# Side-chain replacements in a minibinder against a DUF5333 protein

The target was a DUF5333 domain-containing protein from Rhodobacterales. Its site was largely helical, with a hydrophobic patch bordered by arginines and lysines. The binder was an 83-residue minibinder with three helices. All structures and outcomes here reflect a computational view of the interface, and none was measured in a laboratory.

Target sequence: MTYAKTTFVTALTVFTLTTGMALAKTPLPKENHINYSLMAGVVADNIRKTCPSISARMFVAWSKLNALKSYAISKGYTEPEVRAFLKDPKEKARVKGMAADYLKARGAVEGDPESYCAVGREEIAKKSLIGQMLRAR

Starting binder sequence: DELIEEFFEVFFYYALFGDEDEEDEEFLEEIISLMQQYDKAIDNGDGPKMNKKMYKFYNKHKKRINKLAKEIKKEEDEDEDDD

A model of the two together, with the target as the first chain:
């Protein structure tokens, strides 16, 4: 523990170029499942904030997020890599844009809360990833 | 109402980054338990009764929740203030 902690001056390892050479893996911004799942979370959040008749399922959403982190690890991304991606302002803005596009394509209209409720009810009825995180009141 | 929205942001922030230097297993367990209770309350049509539980939890952990909320707001400001 203490010895491993001392050799964990692996800040040097962070500078090494050895990561990723064992497997050619897709950059996080281009990993379809991760980015779609993040977009789905943003869509659900926008719907529950805008539609007064729909609530978010907090535990379900948290469970989906944890499963997504586990998925990323299973695909070879490191925890620091995933953390940096999730905190990156440019990546957050891109995912928010994907969510906005999704909502617009499904008929959501800014300034019209009922249009968001309609999208939410459709997702709930389909039992989509988005709908699983929502409940109609 | 306003407190519940703050909890959504704080809960997801802590769930994402709570594995850093200072893990608090009891705090995380309480958050998870509250989320489970909230989902059950929604399913039963008892969503409003959760407000009292959320205020009680907030008051118990006020300093820590406010600290987390400030970290979230700081990140949001950085996203908007493009320097």
């Amino acid at each position: 523990m203490t010895y491993a902690k001392t050799t964990f001056v692996t800040a040097l390892t962070v500078f090494t170029l050895t990561t990723g050479m064992a497997l050619a893996k897709t950059p996080l911004p281009k990993e379809n499942h991760i980015n779609y799942s993040l977009m789905a979370g943003v869509v659900a959040d926008n719907i529950r904030k805008t539609c007064p008749s729909i609530s978010a399922r907090m535990f379900v959403a948290w469970s989906k997020l944890n499963a997504l982190k586990s998925y990323a690890i299973s695909k070879g991304y490191t925890e620091p890599e995933v953390r940096a991606f999730l905190k990156d302002p440019k990546e957050k803005a891109r995912v928010k844009g994907m969510a906005a596009d999704y909502l617009k394509a499904r008929g959501a209209v800014e300034g019209d809360p009922e249009s968001y409720c309609a999208v939410g009810r459709e997702e709930i009825a389909k039992k989509s990833l988005i709908g699983q995180m929502l409940r109609a009141r | 109402d306003e407190l519940i929205e703050e909890f959504f942001e704080v809960f997801f922030y802590y769930a994402l980054f709570g594995d850093e230097d200072e893990e608090d297993e009891e705090f995380l367990e309480e958050i998870i338990s509250l989320m489970q209770q909230y989902d059950k309350a929604i399913d039963n049509g008892d969503g409003p009764k959760m407000n009292k539980k959320m205020y009680k939890f907030y008051n118990k952990h006020k300093k820590r929740i406010n600290k987390l909320a400030k970290e979230i707001k700081k990140e949001e400001d950085e996203d908007e203030d493009d320097d």

## The interface edge and helix 1

When introduced into the starting binder, I42A improved predicted binding. In helix 2, I42 had rested against target S55 and R135, whereas alanine touched only R135. Binder D43 lost a backbone hydrogen bond to target R135, but binder E2 gained a salt bridge to target R137, binder I4 reached target M58, and binder Y13 hydrogen-bonded to target K87. The smaller side chain may have let the binder settle more favorably across the site. This variant became the running best.

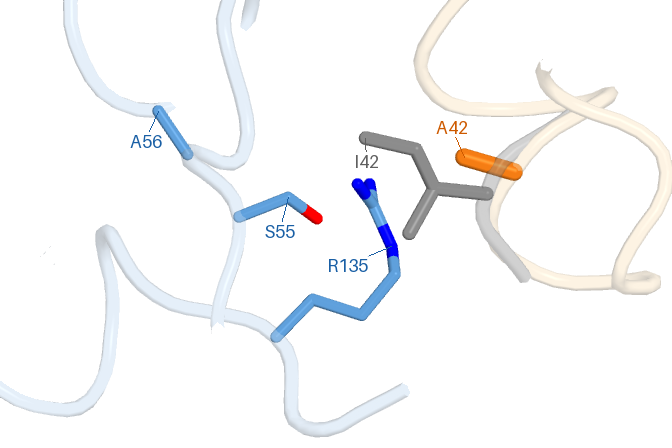
I42A is shown with the old side chain in gray, the new one in orange, and target S55, A56 and R135 in blue. Dashes in these pictures mark polar contacts in a single prediction; the text counts only contacts that most of the models share.

The predicted effect of E2W on binding, judged against the running best, was a reduction. Binder E2, in the loop before helix 1, had paired with target R137, while the uncharged tryptophan found no lasting partner. The bond from binder Y13 to target K87 also disappeared. These lost polar contacts probably accounted for the decline, and E2 was retained.

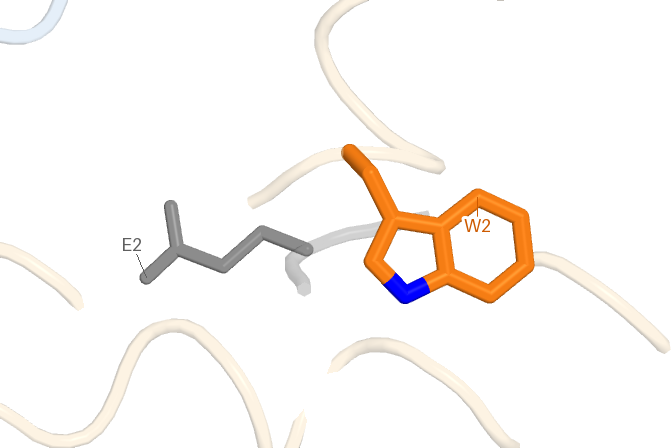
E2W is shown with the old binder laid onto the new pose and no target residue near enough to draw.

The computed binding call for I4M, F12Y and A42Q together was a large loss. In helix 1, M4 still touched target M58, but Y12 kept only target A61, where F12 had also met W62 and L65. Binder Q42 stayed against target R135 and hydrogen-bonded to target S55. Among other changes, the salt bridges from binder E2 to target R137 and binder D39 to target R135 were lost. A tyrosine hydroxyl may fit poorly in the hydrophobic patch, but the step isolated no single replacement, and none was kept.

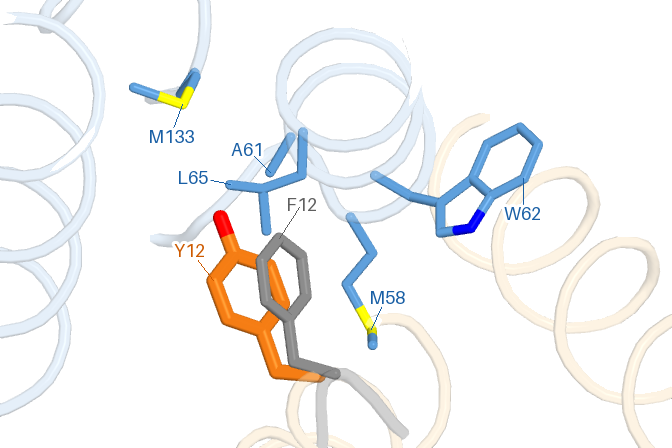
F12Y is shown with target M58, A61, W62, L65 and M133.

The modelled interaction between the target and the E9S variant suffered. On helix 1, a salt bridge to target K49 gave way to a hydrogen bond to target R48, and binder E75 in helix 3 lost its pairing with target K87. A short, neutral serine was apparently a poor substitute for a carboxylate beside these basic residues, so E9 stayed.

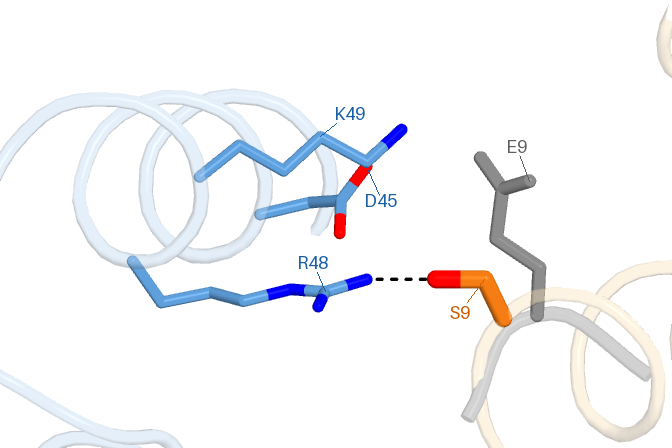
E9S is shown with target D45, R48 and K49.

## The hydrophobic patch and its neighboring backbone

The D39N variant was predicted to bind far less tightly than the running best. Binder D39, in helix 2, had lain against target R57, M58 and F59, hydrogen-bonded to the backbone of target M58, F59 and V60, and formed a salt bridge with target R135. With asparagine, the binder could not be placed reliably. A carboxylate can accept hydrogen bonds on both oxygens, which suits a run of backbone NH groups. Asparagine swaps one acceptor for a donor and removes the charge, probably undoing this arrangement. D39 was retained.

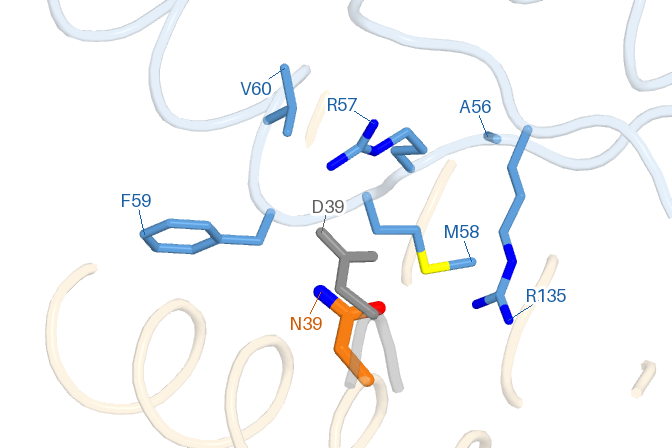
D39N is shown with target A56 through V60 and R135.

In the model, F8Y, A15S and L16F together appeared to leave the binder better at binding the target. All lay in helix 1. Y8 preserved the contacts of F8 with target R48, A56 and M58, while S15 hydrogen-bonded to target W62, which alanine had simply touched. F16 extended the reach of leucine from target L65 alone to W62 and N66 as well. The new bond and broader aromatic surface were both plausible contributors, though their effects could not be separated. All three replacements were carried forward with I42A.

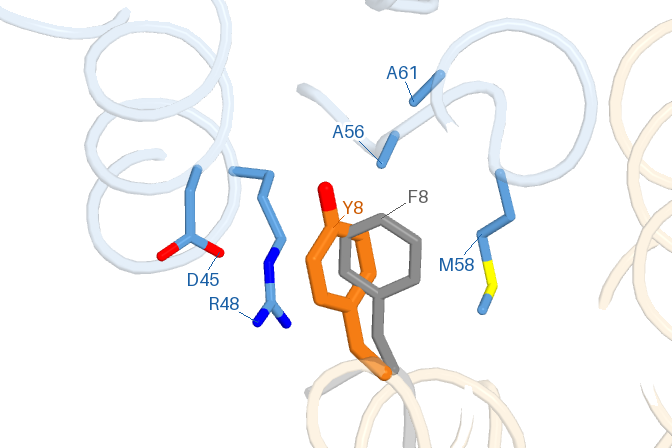
F8Y is shown with target D45, R48, A56, M58 and A61.

When introduced into this binder, F12M, F17A and D39N severely impaired predicted binding. Binder F12 had contacted target A61 and W62, and binder F17 had covered target R83, L86 and K87, but the variant had no dependable binding geometry. D39N alone had done the same earlier and may have sufficed here, leaving the other replacements untested in isolation. The set was discarded.

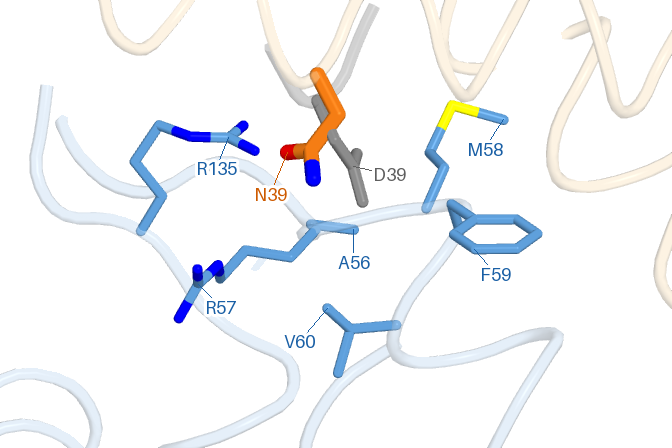
D39N is shown with target A56 through V60 and R135, with the variant laid onto the earlier design's pose.

The predicted effect of D39N alone, now judged against the updated running best, was again a large reduction. The binder's placement was once more uncertain, suggesting that the revised helix 1 could not make up for the aspartate's backbone bonds and salt bridge. The running best was unchanged.

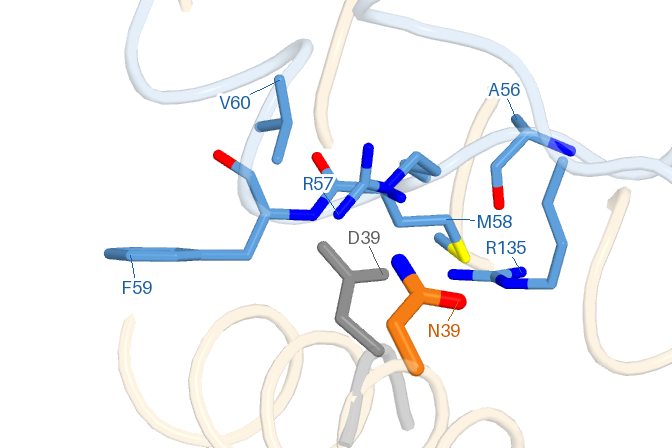
The D39N variant is overlaid on the earlier design's pose, beside target A56 through V60 and R135.

The computed binding call for M35L was a large loss. From helix 2, M35 had spanned target M58, F59 and W62, whereas leucine missed W62. Binder F11 picked up that tryptophan, but binder Y8 lost target A56, and binder E2 and E5 lost their salt bridges to target R137. The long, flexible methionine probably fitted the patch in a way that branched leucine could not, and it was retained.

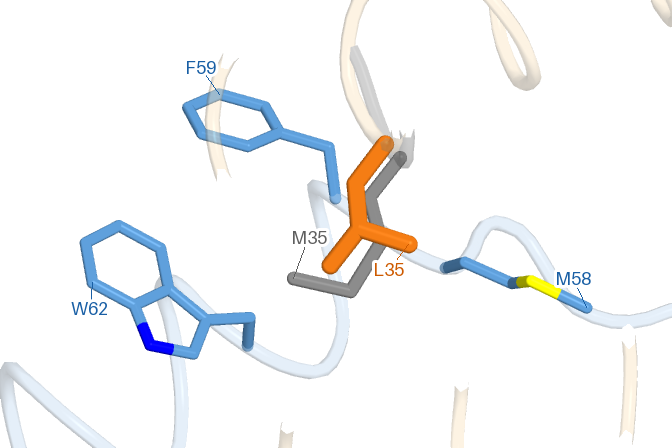
M35L is shown with target M58, F59 and W62.

## Helix 1, the following loop and the helix 2 face

The modelled interaction between the target and the variant carrying Y8K, E9V and E20F suffered greatly. Binder K8 kept target M58 but lost R48 and A56, and binder V9 only grazed target R48 in place of the salt bridge to K49. Binder loop position 20 had no consistent contact before or after. The binder shifted, losing its salt bridges to target R137. Adding positive charge and removing negative charge near a basic surface may have contributed, as may the loss of the ring at position 8. None of the replacements was kept.

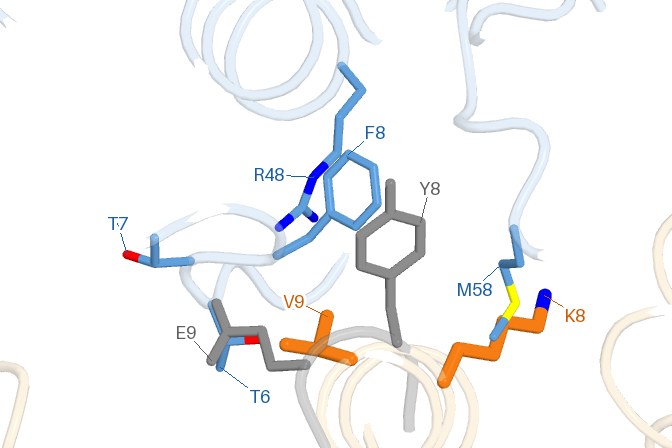
Y8K and E9V are shown with target T6, T7, F8, R48 and M58, with the old binder laid onto the new pose.

The F17I variant was predicted to bind more tightly than the running best. At the end of helix 1, isoleucine kept the contacts with target L86 and K87 but gave up the packing and backbone hydrogen bond to target R83. Binder E20 now lay against that arginine, and binder S15 added packing against target W62. The smaller side chain may have made room for the loop, although the contacts were mixed: E20 also approached the like-charged target E79, and binder Y13 lost its bond to target K87. F17I was carried forward.

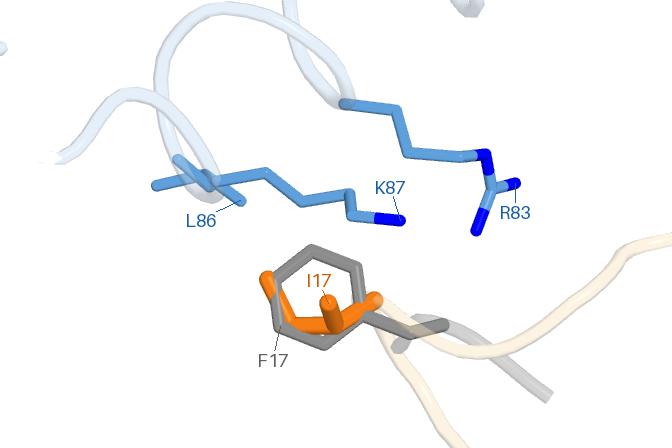
F17I is shown with target R83, L86 and K87.

In the model, F16H, D39E and D43M together appeared to leave the binder much worse at binding, with no trustworthy placement. Histidine offered a more polar ring where F16 had met target W62, L65 and N66. Glutamate kept the charge of binder D39 but lengthened the side chain, and methionine removed the charge that had paired binder D43 with target R57 and R135. Any of these could have mattered, and all were dropped.

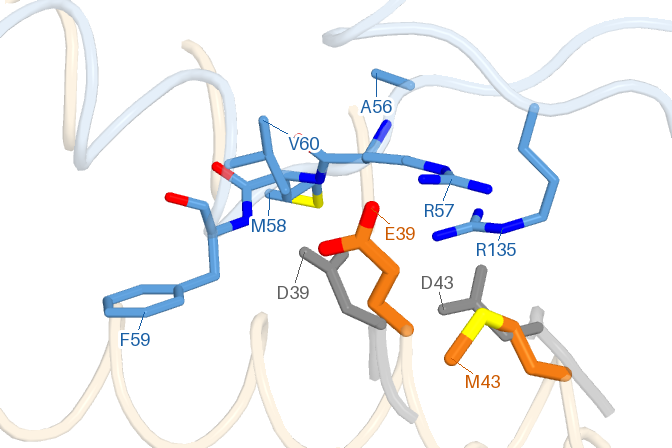
D39E and D43M are shown with target A56 through V60 and R135, with the variant laid onto the earlier design's pose.

When introduced into the running best, Q36K had essentially no effect on predicted binding. Both side chains leaned on target F59 from helix 2, probably through their methylene groups. A new hydrogen bond from binder Y38 to target R135 brought no evident benefit, and Q36 stayed.

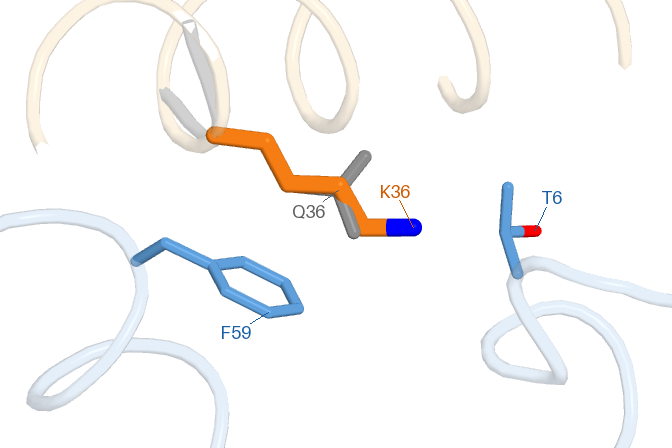
Q36K is shown with target T6 and F59, with the old binder laid onto the new pose.

The predicted effect of D19E, judged against the running best, was a large reduction in binding. Binder D19 sat in the loop after helix 1 without a persistent target partner, yet the glutamate variant could not be positioned with confidence. The contacts did not explain this result. D19 was retained.

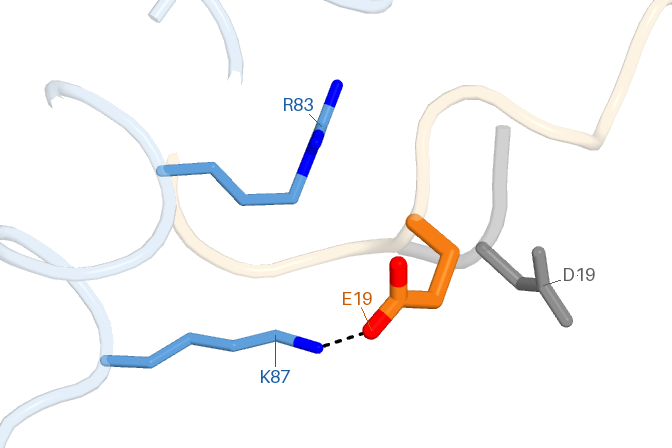
D19E is shown with target R83 and K87.

The computed binding call for F11L was a large loss. In helix 1, F11 had pressed against target M58, while leucine met target W62 instead. Binder E5 gained contacts with target R48 and M58, but binder Y8 lost that arginine, and binder E2 and E5 lost target R137. The ring may have helped to seat helix 1, and F11 stayed.

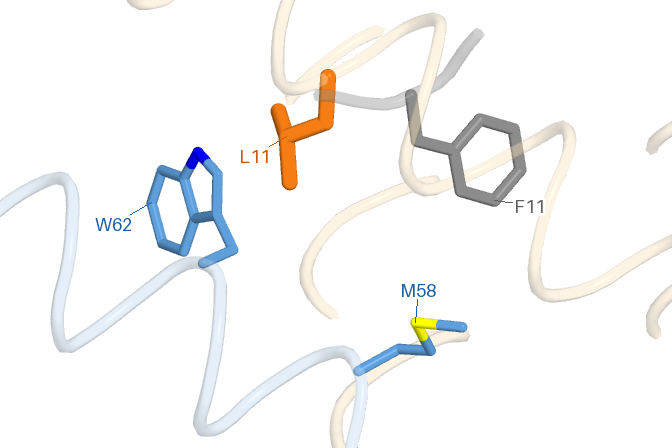
F11L is shown with target M58 and W62.

The modelled interaction between the target and the D43A variant suffered greatly. In helix 2, D43 had formed salt bridges with target R57 and R135, which alanine cannot make, and no reliable complex emerged. This single replacement suggested that the charge pairing helped to hold the binder in place. It was not kept.

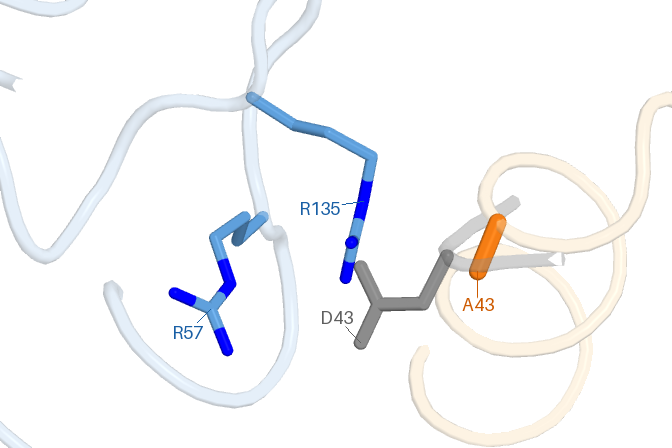
D43A is shown with target R57 and R135.

## The interface as a whole

The best design overall carried F8Y, A15S, L16F, F17I and I42A. It was predicted to bind far better than the starting binder, with a confidently modelled interface.

Final binder sequence: DELIEEFYEVFFYYSFIGDEDEEDEEFLEEIISLMQQYDKAADNGDGPKMNKKMYKFYNKHKKRINKLAKEIKKEEDEDEDDD

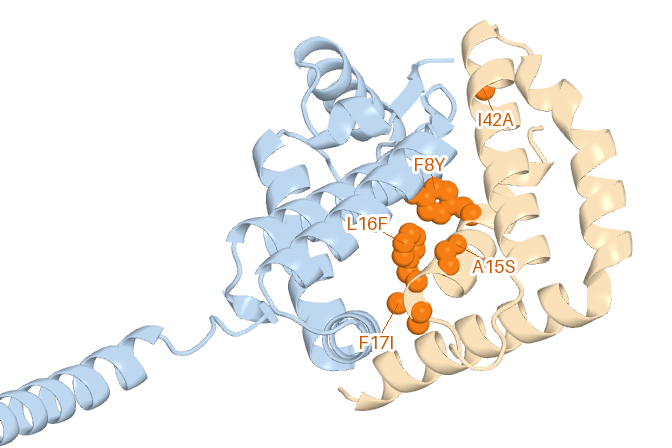
The final complex is shown with the target in pale blue, the binder in pale orange, and side chains that differ from the start as orange spheres.

The predictions favored a binder that covered the target's hydrophobic patch and met its basic border with acidic side chains. On binder helix 2, they favored aspartate at 39 for the target backbone from M58 to V60, aspartate at 43 for target R57 and R135, methionine at 35 across target M58, F59 and W62, and a small alanine at 42. Position 36 tolerated either glutamine or lysine.

On binder helix 1, they favored phenylalanine at 11 against target M58 and isoleucine at 17 against target L86 and K87. Binder Y8, S15 and F16 were supported as a group, while F12 was only ever replaced alongside other residues. Glutamates at binder positions 2 and 9 suited target R137 and K49, respectively.

The predictions argued against neutralizing the acids at binder positions 2, 9, 39 and 43, and against assuming that a similar side chain is a safe one: D39N, M35L, F11L and D19E each sharply reduced predicted binding.